# A minibinder on a tick glutathione S-transferase

The binder covers a broad, largely hydrophobic surface formed by several helices, an exposed strand edge and nearby loops. This surface belongs to a glutathione S-transferase from hard ticks (Ixodidae).

Target sequence: MQINPFHKIPSFSDDGFIIYESSAICYYLLRKHAPDSELYPNCNRGRARIDQALATITSTIQPHYFKFMIPRFYELKKPTAEEVEAFEEHVIKGFEKVLGDGNYVLGDKLSLADLSLVAHLTLVLELPLLEAQKYPKLKSYYDRLKAGLPYFEEINEPGISALKSLSTQMK

The starting binder is built of strands and loops: MEISVNYKGVEVRIRGNRVIIKYPDGDTVEIVADDDDDDIGFFQVFIVEDDDDNVVVVVFPLELRRR

Predicted complex (target, then binder):
Amino acid sequence: MQINPFHKIPSFSDDGFIIYESSAICYYLLRKHAPDSELYPNCNRGRARIDQALATITSTIQPHYFKFMIPRFYELKKPTAEEVEAFEEHVIKGFEKVLGDGNYVLGDKLSLADLSLVAHLTLVLELPLLEAQKYPKLKSYYDRLKAGLPYFEEINEPGISALKSLSTQMK
Amino acid sequence: MEISVNYKGVEVRIRGNRVIIKYPDGDTVEIVADDDDDDIGFFQVFIVEDDDDNVVVVVFPLELRRR
Repeated sequence: MQINPFHKIPSFSDDGFIIYESSAICYYLLRKHAPDSELYPNCNRGRARIDQALATITSTIQPHYFKFMIPRFYELKKPTAEEVEAFEEHVIKGFEKVLGDGNYVLGDKLSLADLSLVAHLTLVLELPLLEAQKYPKLKSYYDRLKAGLPYFEEINEPGISALKSLSTQMK
Repeated sequence: MEISVNYKGVEVRIRGNRVIIKYPDGDTVEIVADDDDDDIGFFQVFIVEDDDDNVVVVVFPLELRRR
């Protein structure tokens, strides 16, 4: 049950400075510890393309993404064929358009947009909710980033395993 | 239940609902899901090395919000 309207979403604290929303947390960490990073380059057009991709994921795609995911984890219900079709139409196609034809969202360089996309793809491709092999473009991209990022599997496996365990209770 | 890695001096520790990042200069960052919240949270943690060999840690929370 959510008692607070702001609902205790994951929050970040830095010496008592509190911030929430995943994009805001990512921007804060990046600006504080790596302000010149190519993940969010200090050039107007590069940032605009990254901002556009992030906004597309968060504002256009995420409502459909969460509409699919919420019943899985809070109601423990397996997805229906209708739910899968809606997810594929709005989320899978959306992610494929965001990714485009390059190795990364912006083409040839990794950015915050890829980190957002990979984070969303983890629940799509690592959990037994969907048949990951149906989405070879996204699967190939995800596996490549998963293999290339330092300690990716080791760091993130406990969270993935917890969600997998919860999914075994779905009916 | 604790994962700890050290990549080129940047230590990342994950303990339950907490991600703790310790930088070589002693700076420490903590990201915590609120324990009195019924919402299911998922963290994805990224360690990225840029072209200048700087280590960047990004924590991307993905909140499965009810409502």

All structures and effects on binding here are computed, not measured. Each mutant is built on the working design, the best binder so far, and compared with it.

## R66K

Binder Arg66, in the tail, rests on target Tyr74. Hypothetically, would R66K make binding worse or better?

Neither, by prediction. Lysine also rests on Tyr74, probably because it is similarly long and positively charged.

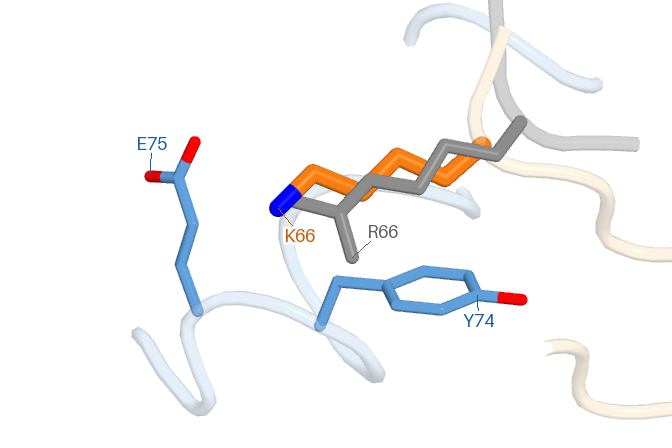
R66K near target Tyr74 and Glu75, with the old side chain gray, the new one orange and target residues blue. Here and below, any dashes link polar atoms that lie close in one sampled model; some don't hold up in repeat predictions, and the text doesn't count them.

## A33I

Binder Ala33, on the fourth strand, grazes target Pro10. Is A33I predicted to strengthen or weaken binding?

It is predicted to strengthen it, and A33I joins the working design. Isoleucine still only grazes Pro10, while binder Asp27 gains contact with target His33. These contacts hardly explain the gain; the branched side chain may steady the strand.

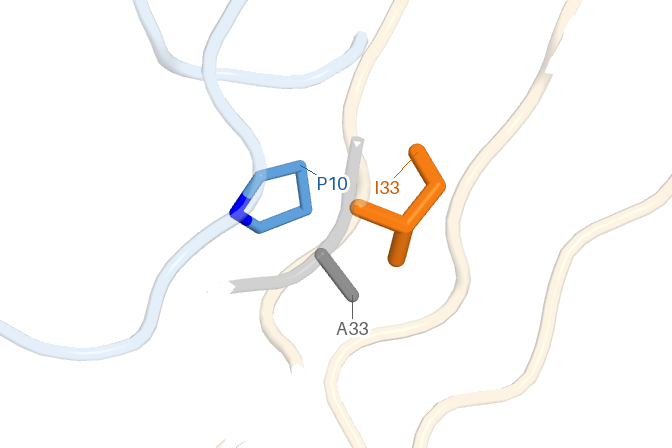
A33I beside target Pro10.

## R66K, with Ile33 present

Binder Arg66 still lies against target Tyr74. How does R66K look for binding now?

Unremarkable, with predicted binding about unchanged. Lysine again preserves the contact, so the edit is set aside.

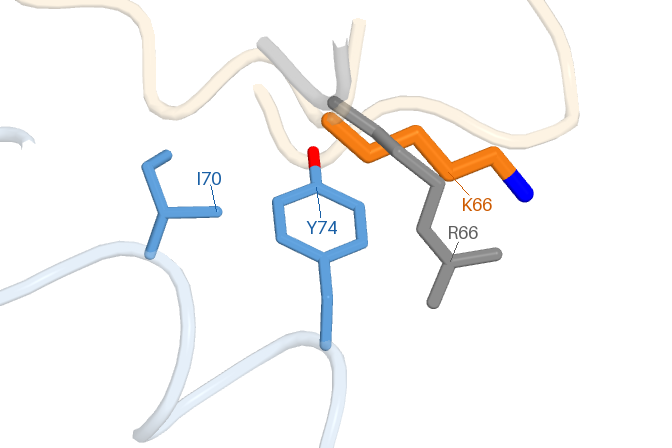
R66K near target Ile70 and Tyr74.

## L62E

Binder Leu62, on the sixth strand, nestles against target His120 and Leu123. Is L62E an improvement over the working design?

No, it is a predicted step backward. Glutamate only brushes target Ser22, Gln62 and His120. It probably loses hydrophobic packing while placing a charge where it is poorly compensated.

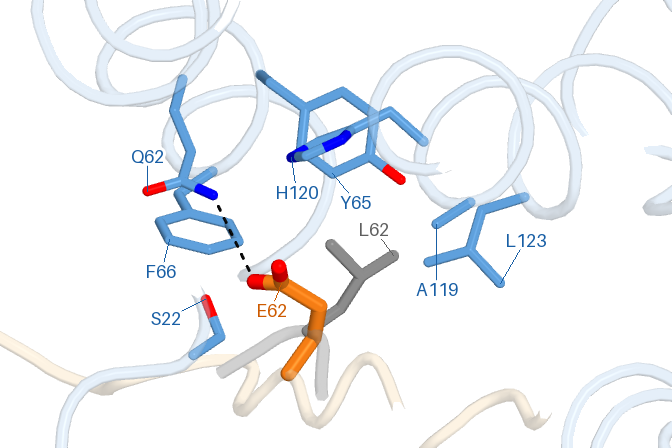
L62E among target Ser22, Gln62, His120 and Leu123.

## I40F + V56R

Binder Ile40, in a loop, touches target Phe73 and Tyr74; binder Val56, on the sixth strand, touches target Leu30 and Leu39. Suppose I40F + V56R were present. Would this be a poorer binder?

Yes, a poorer one in the prediction. Phe40 additionally reaches target Leu163 and Leu166. Arg56 leaves the leucines for target Ala34 and Ser37 and a salt bridge with target Asp36. Uncovering the leucines may be the cost, but neither edit is tested alone.

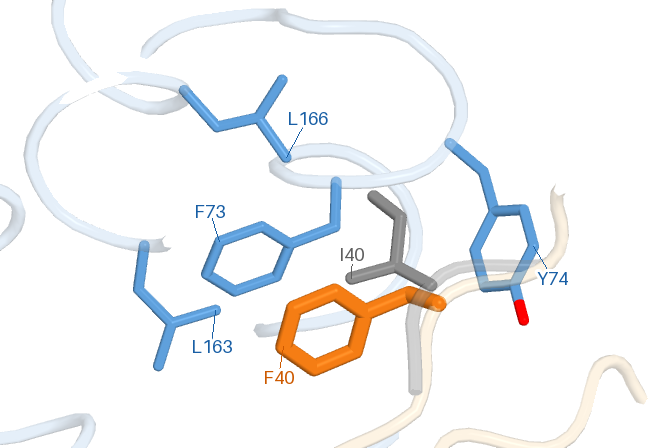
I40F among target Phe73, Tyr74, Leu163 and Leu166.

## N6Y + T28N

On the binder's first and fourth strands, Asn6 skims target Tyr151 and Thr28 has no lasting target contact. Would N6Y + T28N make binding worse or better?

Neither is predicted. Tyr6 likewise skims Tyr151 and Asn28 stays clear, so both seem peripheral.

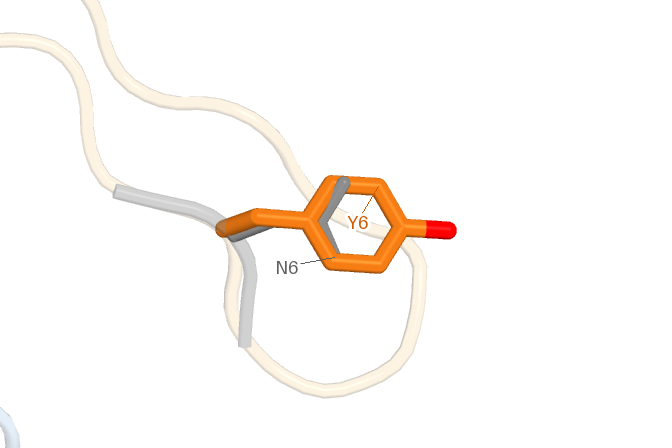
N6Y, with no target residue close enough to draw.

## D34A

Binder Asp34, on the fourth strand, lies against target Lys8. Should D34A strengthen or weaken binding?

Neither; predicted binding stays about the same. Alanine lightly touches target Ile9, Pro10 and Ser11. The negative charge near Lys8 apparently contributes little.

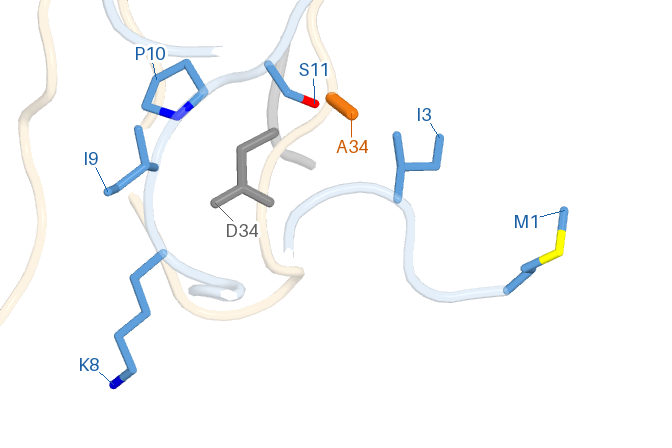
D34A near target Lys8, Ile9, Pro10 and Ser11.

## D35W

Binder Asp35 sits in a loop with no consistent target contact. How does D35W look for binding?

Computed binding is essentially unchanged. Tryptophan settles on target Pro10, but a ring at this margin of the interface seems to add little.

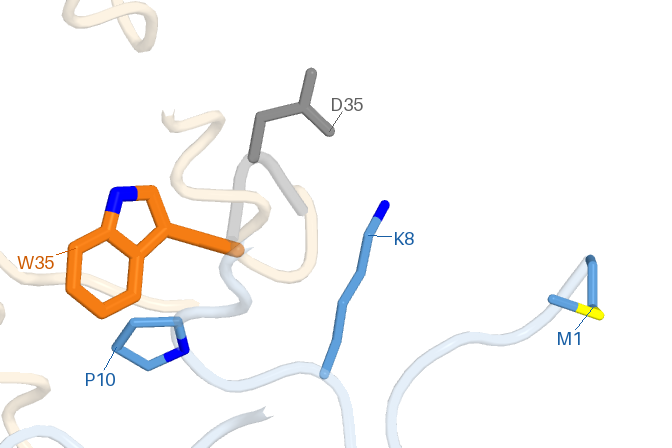
D35W near target Met1, Lys8 and Pro10.

## R65S

Binder Arg65, in the tail, brushes target Lys8, Ile9, Ile70 and Tyr74. Does R65S improve on the working design?

No, it is predicted to be on par. Serine retains those glancing contacts except with Ile9, suggesting that the long side chain does little.

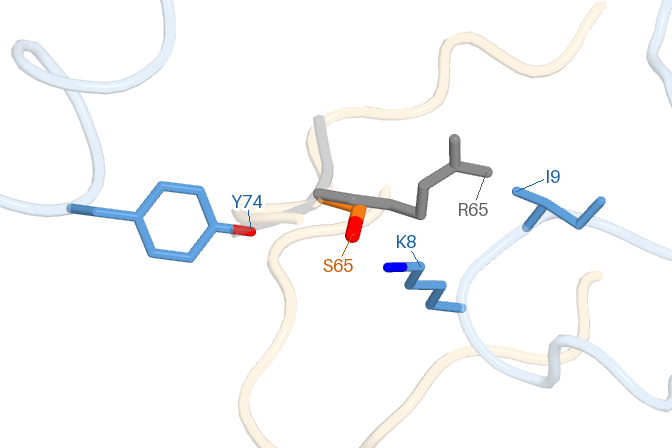
R65S near target Lys8, Ile9 and Tyr74.

## E30Q

Binder Glu30, on the fourth strand, is in faint contact with target Phe12 and Ser13. With E30Q, would this be a poorer binder?

No, about as good as before, by prediction. Glutamine still grazes Ser13. Strands pair through their backbones, which may explain why the charge is dispensable.

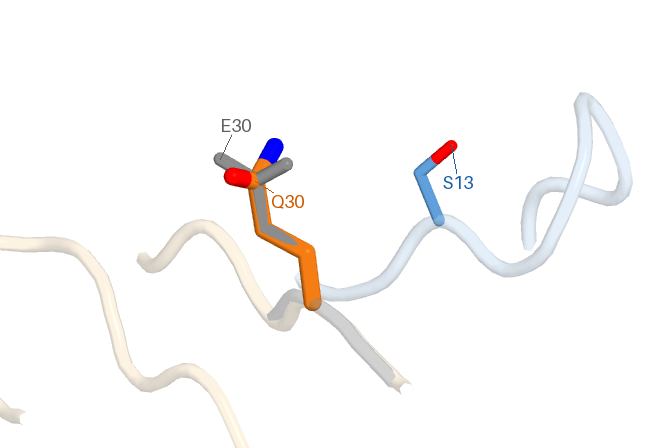
E30Q beside target Ser13.

## Q44A + V58F

Binder Gln44, on the fifth strand, touches target Ala119, Thr122, Phe152 and Asn156, hydrogen-bonding to Thr122. Binder Val58, on the sixth, touches target Cys26 and Leu115. Hypothetically, would Q44A + V58F make binding worse or better?

Better, in the prediction, and both edits join the working design. Ala44 keeps only Ala119, while Phe58 extends its contacts to target Leu30, Leu39 and Leu112. The ring plausibly fills a hydrophobic pocket too roomy for valine, and alanine may spare the burial of a polar group. Their separate contributions are unknown.

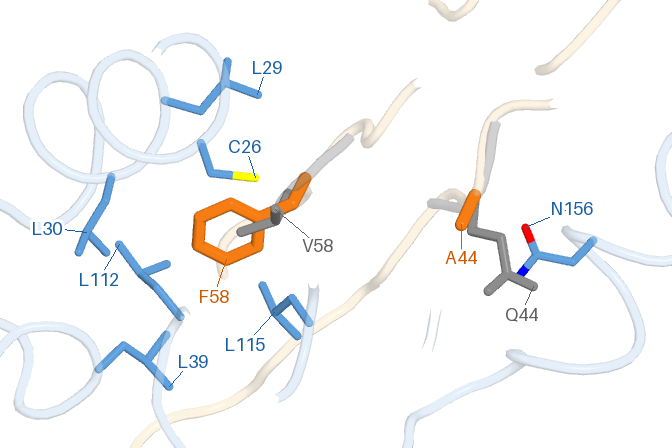
V58F and Q44A, with target residues including Cys26, Leu30, Leu39, Leu112 and Leu115.

## R65S, with Ala44 and Phe58 present

Binder Arg65 now lies along target Lys8 and Ile9 and hydrogen-bonds to the Lys8 backbone. Is R65S expected to strengthen or weaken binding?

Neither; predicted binding holds about level. Serine keeps only the packing against Lys8, so the hydrogen bond appears expendable.

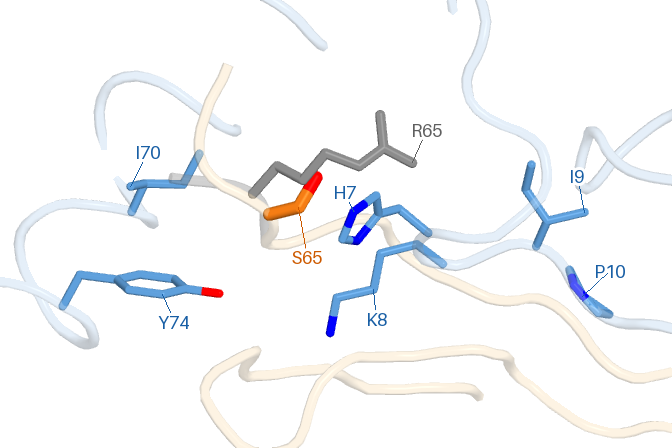
R65S near target Lys8, Ile9 and Pro10.

## R65N

Binder Arg65 has the same hold on target Lys8 and Ile9. How does R65N look for binding?

Unremarkable, with little predicted change. Asparagine bonds to the Lys8 backbone but loses the packing, which seems equally expendable.

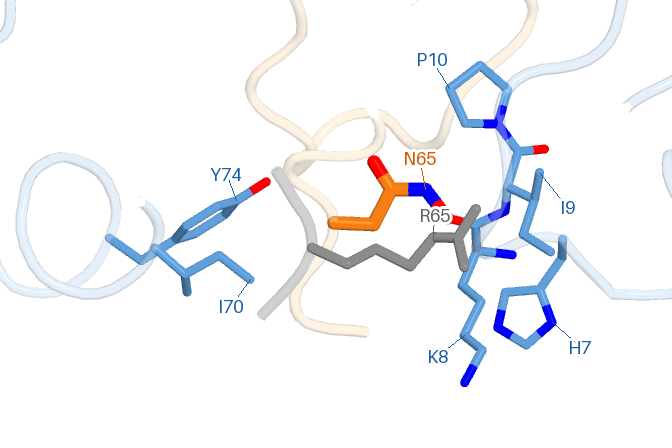
R65N near target Lys8, Ile9 and Pro10.

## F42R

Binder Phe42, on the fifth strand, sits among target Thr122, Leu123, Gly159, Ile160 and Leu163. Is F42R an improvement over the working design?

No, the prediction is a step backward. Arginine finds no stable contact, and binder Ile40 loses its packing against target Phe73 and Tyr74. The mostly nonpolar pocket probably rejects the charge, loosening the neighboring loop too.

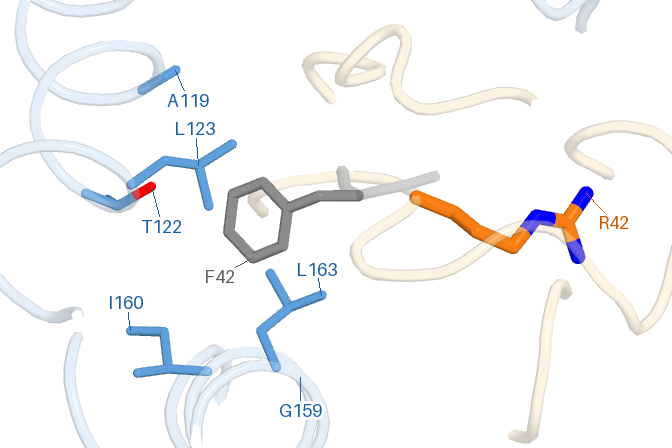
F42R by target Thr122, Leu123, Gly159, Ile160 and Leu163.

## R65E

Binder Arg65 carries a positive charge beside target Lys8 and Ile9. Suppose R65E reversed it. Would this be a poorer binder?

No, it is modelled as about equally good. Glutamate touches both residues and bonds to the Ile9 backbone. Charge seems to matter little here.

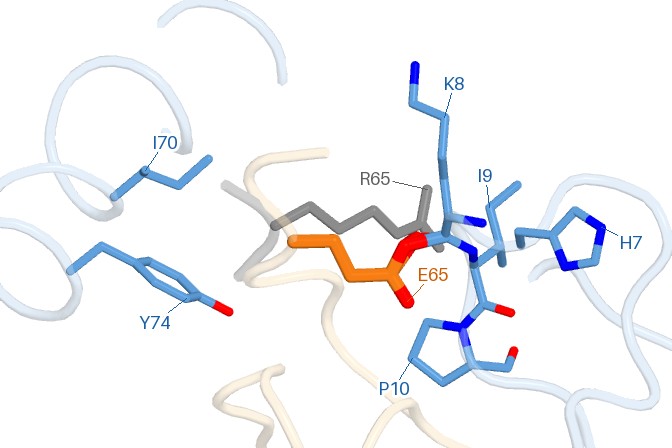
R65E near target Lys8, Ile9 and Pro10.

## Y23Q + V45N

Binder Tyr23, on the third strand, rests on and hydrogen-bonds to target His33. Binder Val45, on the fifth, touches target Ile155 and bonds through its backbone to target Asn156. Would Y23Q + V45N make binding worse or better?

Worse, by prediction. Both replacements keep those contacts, and Asn45 adds a bond to the Ile155 backbone, so the contacts do not explain the loss. Reduced hydrophobic surface at either position could be responsible.

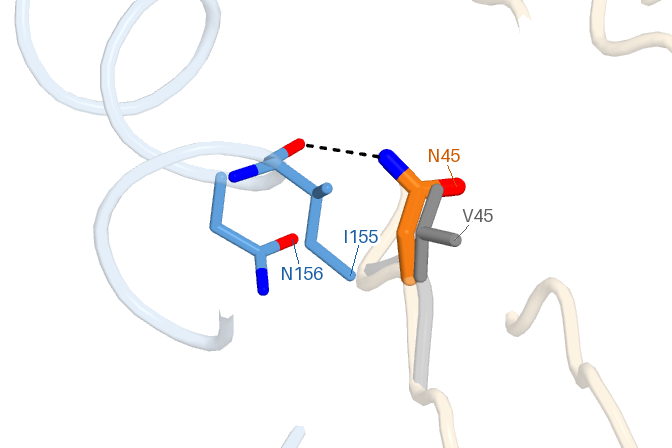
V45N beside target Ile155 and Asn156.

## V45L + L62T

Binder Val45 lies on target Ile155, and binder Leu62 on target His120 and Leu123. Is V45L + L62T predicted to strengthen or weaken binding?

It is predicted to weaken it. Leu45 keeps valine's contacts, but Thr62 scarcely reaches His120 and Leu123. Lost packing at 62 would fit the L62E result, although V45L may contribute.

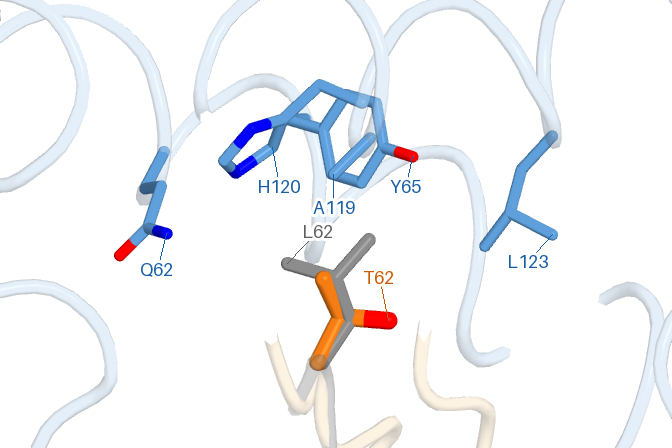
L62T near target Ala119, His120 and Leu123.

## What this target wants

The best design carries A33I + Q44A + V58F and is predicted to bind far better than the start, with a confidently modelled interface.

Final sequence: MEISVNYKGVEVRIRGNRVIIKYPDGDTVEIVIDDDDDDIGFFAVFIVEDDDDNVVVFVFPLELRRR

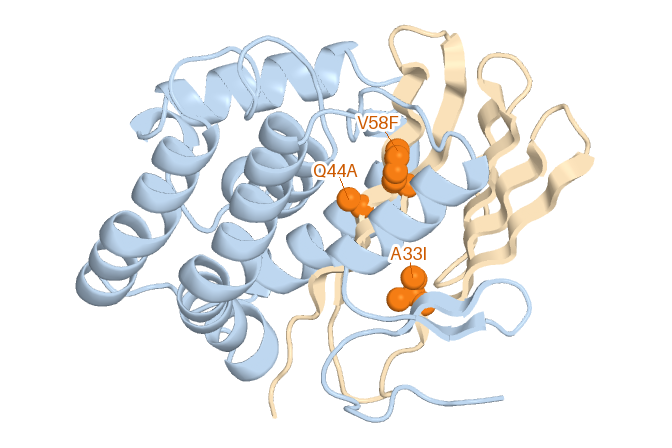
The final complex, with the target pale blue, the binder pale orange and the side chains changed from the start as orange spheres.

The predictions favor hydrophobic side chains along the binder's fifth and sixth strands. Phe42 fills the pocket by target Leu123, Ile160 and Leu163, and Leu62 covers target His120 and Leu123. A large ring at binder position 58, among target Cys26, Leu30, Leu39, Leu112 and Leu115, is favored together with a small alanine at 44. Binder Phe46 and Phe60, never varied, also pack extensively around target Ala119.

The binder's fourth strand pairs with target Ser11 and Ser13, and the predictions prefer isoleucine to alanine at its position 33. Binder positions 6, 28, 30, 34, 35, 65 and 66 tolerate the replacements tried, without predicted gain.

The predictions argue against arginine at binder position 42 and glutamate at 62. Less certainly, since the evidence comes from paired edits, they favor keeping Tyr23, Ile40, Val45 and Val56. New salt bridges or hydrogen bonds offer no assurance of better predicted binding when hydrophobic coverage is given up.